User: The target is the transposase IS204/IS1001/IS1096/IS1165 zinc-finger domain-containing protein from Candidatus Competibacteraceae.

Target sequence: MTENEVFEMILGIKEIQVDRVDWQDQSLHIHCSSIFEETLCPHCLKKRQVVNQTYERSFRDLPIAGKEVYVHLNQRQFYCPDCDRYFNESFSFVDPKRTMTRRYERYVYECCKASTIQKISAQEVNAH

Starting antibody Fv, numbered sequentially along each chain: VH: EVQLQQSGPELVKPGASVKISCKASGYAITSRIVNWMKQSPEKSLEWIGEIDTRTGETTDNQKFKAKATLTVDKSSSTAYMQLKSLTSEDSAVYYCARNAMWYWGQGTSVTVSS VL: DIVLTQSPASLAVSLGQRATISCRASESLELFGFDLIQWYQQKPGQPPKVLIYANTNLFSGVPARFSGSGSGTDFSLNIHPVEEDDIAMYFCQQAHDTPYTFGGGTKLEIK

Computed backbone of the complex, before any changes:
């Protein structure tokens, strides 16, 4: 397997392919692109492929081999002629406008929850 | 979720050829690489080769290079494997798979009756 | 070609116990800091299902009672606790170099 294929497998994100991997002392920067040339308009659910503009995005993900991992990709904004609206493509691995993947957010949440439980162990905590 | 649909079972005579199709359901392909495997009646698994669905470039297992030809129809996002000069030793279940062989088709049974 | 030697060929385990399946590679499966071995479960009449990728990574939807371990050339699939649904064939597969190769398989049965 090539380096791109290995990291594509390790990331396990279905919507993307890996184009380049940059190794740094404390971090891994994985440059990706969408495997889809088109997307669905969230309002009319029709396929759209006219790209209006792109935004460079970086998402923090789970560590690999003790390094901080950053997933980089260009998020595309599409135009829907039937709705006369612009919309950004969505990704299943990250919530809108976030800079962390969902799995990394869960990891941080679990770390914060463990720390919070430890800090308040002398107090009763209601599970709600 | 991407599901792979293969063409149906084949019952053929020795010397014939068959062409097996593999199509991803839903929208565009989730990966460019389609892998092909053979599973013999004894349950052994062998990798036949892979094809890049965007370029048509293949990497073949030399064992199968004279037997199998991998192609793709980009317009339909359908991968094909042609098996030629069939013998009883080619009787097997053939699979396609995508995304580092994570997602497998249902398999295509090929029976070569002698 | 990288040869994968899987053992045992057949394994019978009591419900709730540990099953361990071994896979030995003729060459190191390490590439870019990862051991490129995958584990599959296959039930009769079904395609193989991936359980573990890159040695230790649990595939989405696979129960945590499955785990992979080992490094270099010696690898294991562990199933603990074994459940009735785990009756199947199990295969290891290397993704290090073409041609990609598979182990001979291990049949898991419940005593």

Expert: All structures and outcomes here are computational predictions, judged at the interface rather than measured.

User: Light Phe34 touches target Val6, Phe7, Ile10 and Ile64, and light His96 shares a backbone hydrogen bond with target Met1. Does light p.Phe34Tyr/p.His96Tyr cost us any binding?

Expert: Yes, predicted binding falls sharply, so the starting design stays. No reliable pose emerges to explain why, and neither swap can be blamed alone.

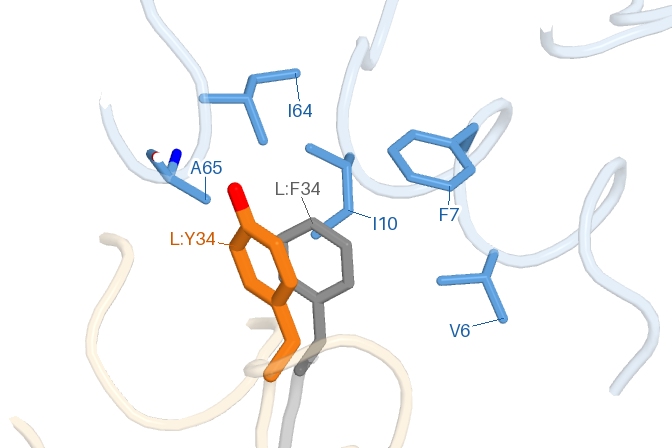
Light p.Phe34Tyr, old side chain gray and new orange, with target Val6, Phe7, Ile10 and Ile64 in blue. Each close-up shows one of several predicted models, with close polar atoms joined by dashes; a bond that most other predictions lack is treated as absent in the text.

User: Heavy Ala100 rests on target Met9. Would p.Ala100Val be expected to raise or lower binding?

Expert: Raise it, most likely, making this the running best. Valine keeps target Met9 and adds Glu5, probably filling space that alanine leaves empty. Heavy Asn99 also gains a hydrogen bond to target Glu8.

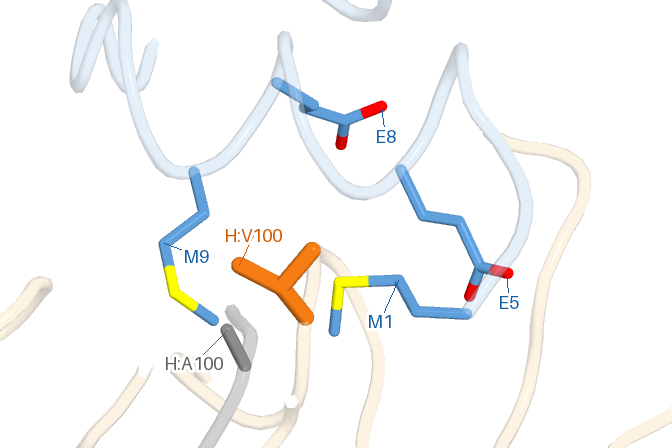
Heavy p.Ala100Val beside target Glu5, Glu8 and Met9.

User: Light Phe34 now touches target Ile10 and Ile64. Does p.Phe34Leu tend to improve or spoil binding?

Expert: It is predicted to spoil it badly and is dropped. The pose becomes uncertain, suggesting that this hydrophobic patch needs the ring's broad surface.

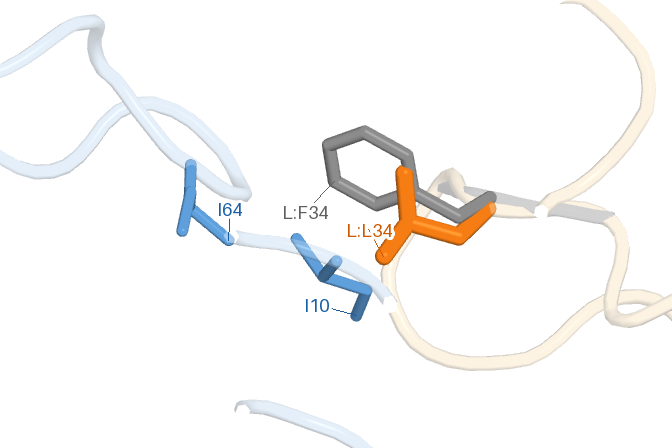
Light p.Phe34Leu beside target Ile10 and Ile64.

User: The backbone of heavy Arg32 hydrogen-bonds to target Gln17. Does p.Arg32Pro cost us anything?

Expert: Yes, modelled binding weakens, so arginine stays. Proline makes no lasting contact, and the pose shifts. Its rigid backbone, lacking an amide hydrogen, may not suit this loop.

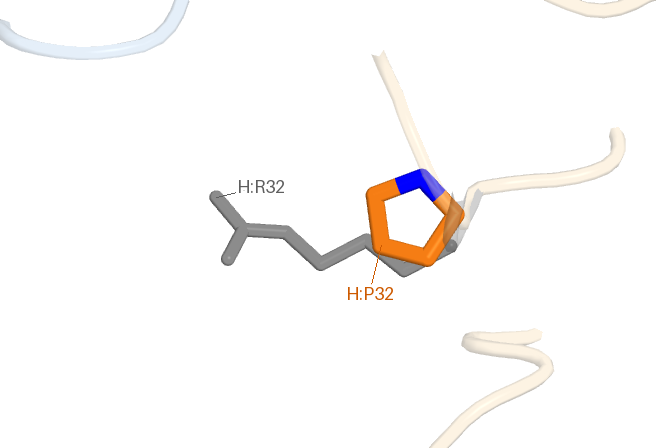
The site of heavy p.Arg32Pro.

User: Light Ala54 touches target Met9. Relative to the running best, would p.Ala54Ile raise or lower binding?

Expert: Lower it, by prediction, so alanine remains. Isoleucine reaches target Met9 and Ile10, but light Leu36 loses target Val6. The added bulk may disturb neighbouring packing.

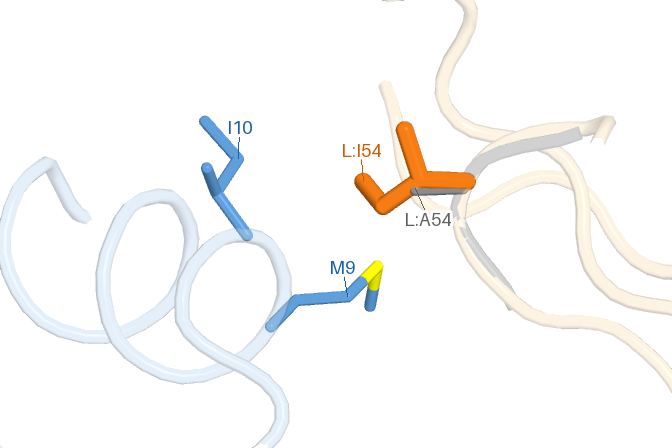
Light p.Ala54Ile beside target Met9 and Ile10.

User: Heavy Tyr27 lies against target Phe36 and Lys47, and light Phe32 against target Val6, Phe7 and Trp23. Does heavy p.Tyr27Asn/light p.Phe32Ser improve or spoil binding?

Expert: It spoils predicted binding severely, and both swaps are discarded. No dependable pose remains. Small polar residues probably cannot replace the rings' packing, though this step cannot separate the two losses.

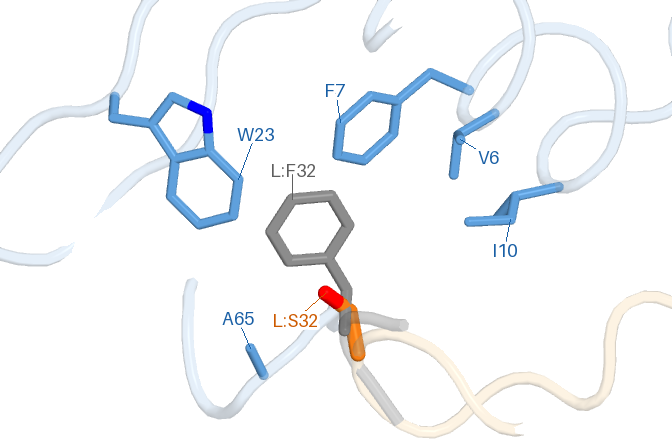
Light p.Phe32Ser beside target Val6, Phe7 and Trp23.

User: Heavy Ile29 grazes target Ile35 and Glu37, while heavy Tyr103 brushes target Lys14. Is there a cost to heavy p.Ile29Leu/p.Tyr103Gln?

Expert: Yes, computed binding drops, and neither is kept. Leucine settles against target Glu37, and glutamine still only skims Lys14. The cost may be indirect, since heavy Asn99 loses its bond to target Glu8 and heavy Val100 loses target Glu5.

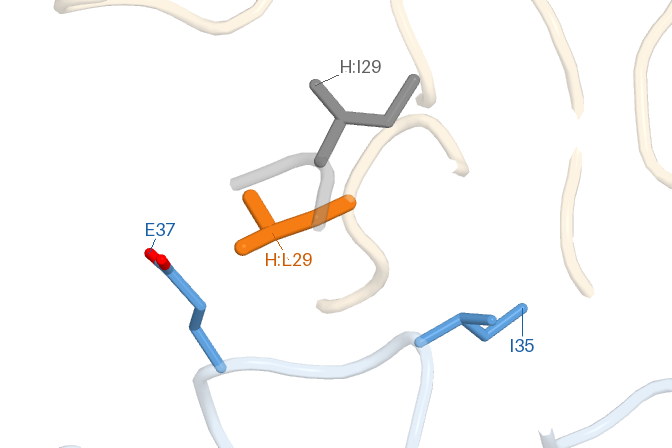
Heavy p.Ile29Leu beside target Ile35 and Glu37.

User: Would light p.Phe32His, changing the ring against target Val6, Phe7 and Trp23, raise or lower binding?

Expert: Lower it greatly, the predictions say, so the running best stands. No convincing pose is found. Histidine is aromatic but probably too polar for this greasy patch.

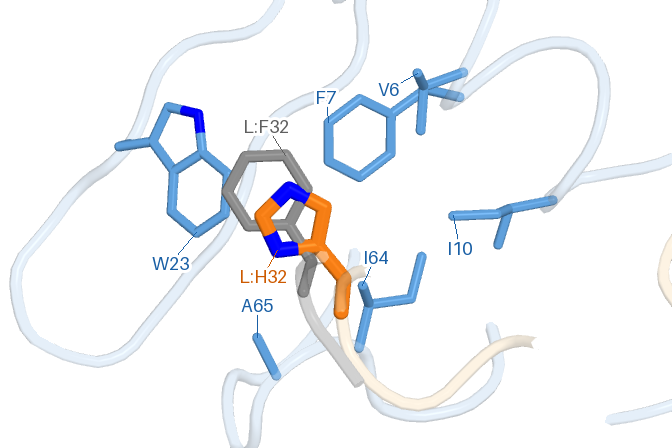
Light p.Phe32His beside target Val6, Phe7 and Trp23.

User: Light Phe34 contacts target Ile10 and Ile64, while light Phe59 has no consistent partner. Does light p.Phe34Tyr/p.Phe59Leu improve or spoil binding?

Expert: It improves predicted binding and becomes the running best. Tyrosine keeps both contacts and hydrogen-bonds to the backbone of target Pro63, while leucine meets target Lys14. Either swap could be responsible. Tyrosine's poor showing in the first step may therefore reflect its partner swap or the earlier background.

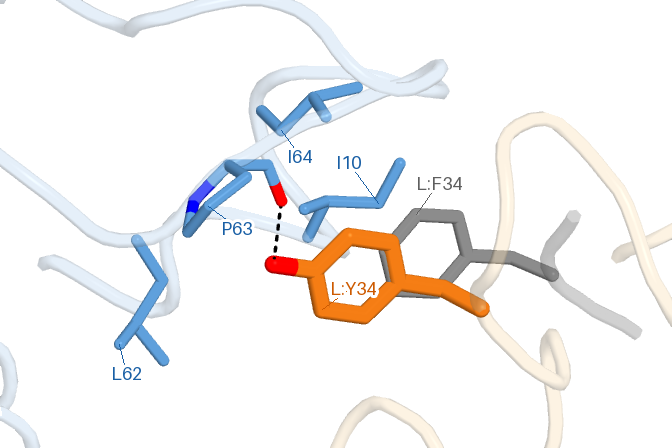
Light p.Phe34Tyr beside target Ile10, Pro63 and Ile64.

User: With light Tyr34 holding those contacts and heavy Tyr27 on target Phe36 and Lys47, does heavy p.Tyr27Asp/light p.Tyr34Pro cost us anything?

Expert: Yes, a great deal of predicted binding, so both tyrosines stay. The antibody cannot be placed reliably. Removing both rings probably strips away packing, and proline may also distort its loop.

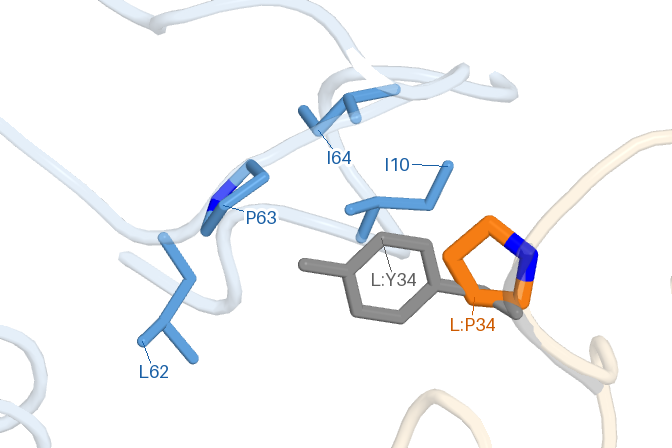
Light p.Tyr34Pro beside target Ile10, Pro63 and Ile64.

User: Heavy Tyr27 still meets target Phe36 and Lys47, and heavy Val100 touches target Met9. Would heavy p.Tyr27Ser/p.Val100Ser raise or lower binding?

Expert: It is expected to lower it steeply and is set aside. There is no trustworthy pose. Serine is plausibly too small and polar at one or both sites.

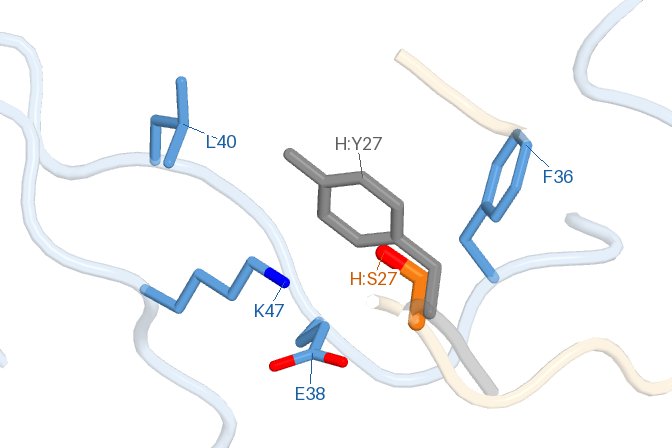
Heavy p.Tyr27Ser beside target Phe36 and Lys47.

User: Light Tyr34 engages target Ile10, Pro63 and Ile64, while light Thr98 just reaches target Met1. Does light p.Tyr34Ile/p.Thr98Tyr improve or spoil binding?

Expert: It spoils modelled binding badly, leaving the running best unchanged. Isoleucine touches target Phe7, Ile10 and Ile64 without the Pro63 bond, and the new tyrosine only grazes target Glu5. The pose shifts, and heavy Gly26 and Ala28 lose backbone hydrogen bonds to target Lys47 and Glu37, which may explain the fall.

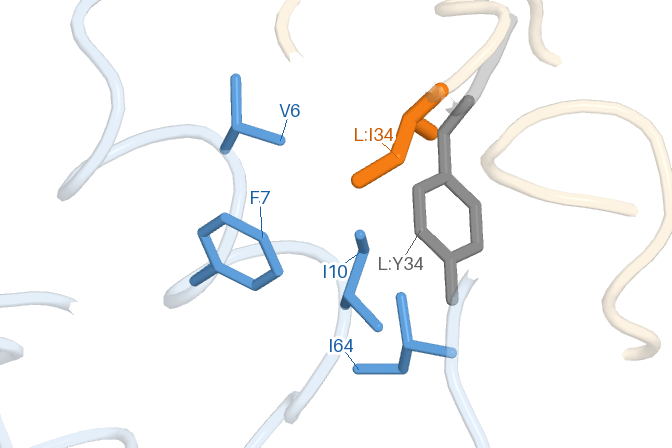
Light p.Tyr34Ile beside target Phe7, Ile10 and Ile64.

User: Heavy Met101 has no stable contact. Light Phe32 touches target Val6, Phe7, Trp23, Ile64 and Ala65, sharing a backbone hydrogen bond with Ala65. Does heavy p.Met101Phe/light p.Phe32Leu cost us binding?

Expert: No, it gains predicted binding, and both swaps carry forward. The new phenylalanine reaches target Met9. Leucine keeps the backbone bond and nestles against target Phe7, Ile10, Ile64 and Ala65, suggesting that hydrophobicity matters more than aromaticity there. Neither swap earns the credit alone.

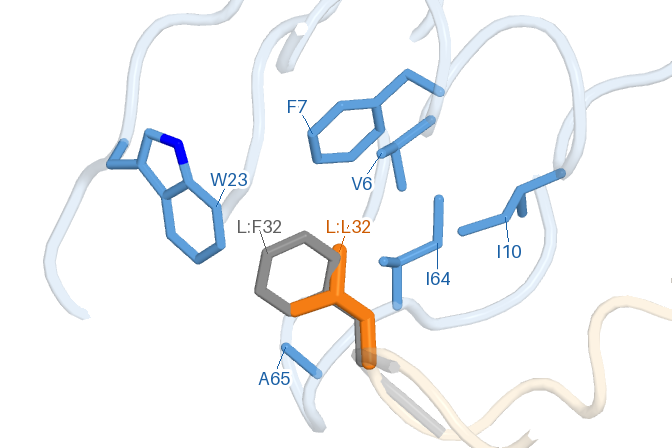
Light p.Phe32Leu beside target Phe7, Ile10, Ile64 and Ala65.

User: The backbone of heavy Gly26 hydrogen-bonds to target Lys47. Would p.Gly26Glu be expected to raise or lower binding?

Expert: Raise it, by prediction, giving a new running best. The bond persists and no contact is added, so contacts do not explain the gain. Attraction between glutamate and the lysine is one possibility.

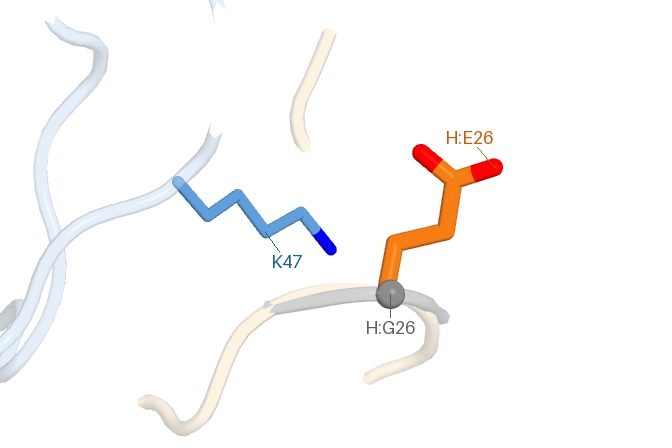
Heavy p.Gly26Glu beside target Lys47.

User: Which design is best overall?

Expert: The one carrying heavy p.Gly26Glu/p.Ala100Val/p.Met101Phe and light p.Phe32Leu/p.Phe34Tyr/p.Phe59Leu, predicted to bind far better than the start: VH: EVQLQQSGPELVKPGASVKISCKASEYAITSRIVNWMKQSPEKSLEWIGEIDTRTGETTDNQKFKAKATLTVDKSSSTAYMQLKSLTSEDSAVYYCARNVFWYWGQGTSVTVSS VL: DIVLTQSPASLAVSLGQRATISCRASESLELLGYDLIQWYQQKPGQPPKVLIYANTNLLSGVPARFSGSGSGTDFSLNIHPVEEDDIAMYFCQQAHDTPYTFGGGTKLEIK

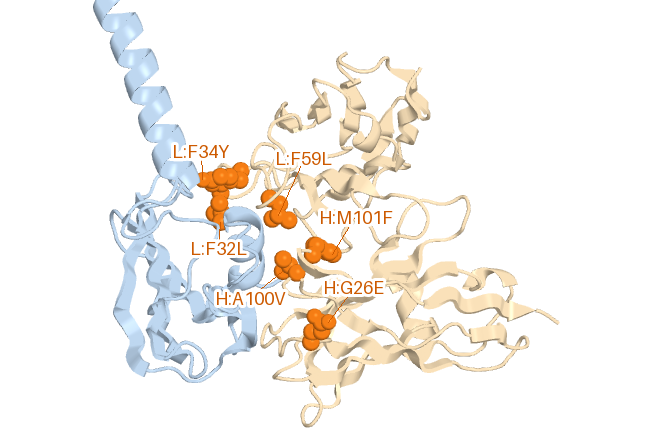
The whole final complex, target pale blue and antibody pale orange, with side chains that differ from the start as orange spheres.

User: What does this target want from a binder?

Expert: The predictions favor hydrophobic cover for target Phe7, Ile10 and Ile64: leucine or phenylalanine at light 32, and a ring at light 34, where tyrosine can also bond to the target backbone. Around target Met9 they favor valine over alanine at heavy 100, alongside the aromatic heavy Phe101 and Trp102. Light Leu59 lies against target Lys14.

Near target Phe36 and Lys47, they favor glutamate at heavy 26 and probably tyrosine at heavy 27, although that ring is only ever replaced in paired swaps.

They argue against polar residues at light 32, non-aromatic ones at light 34, proline at heavy 32 and a bulky isoleucine at light 54. A new local contact may not pay if contacts elsewhere are lost.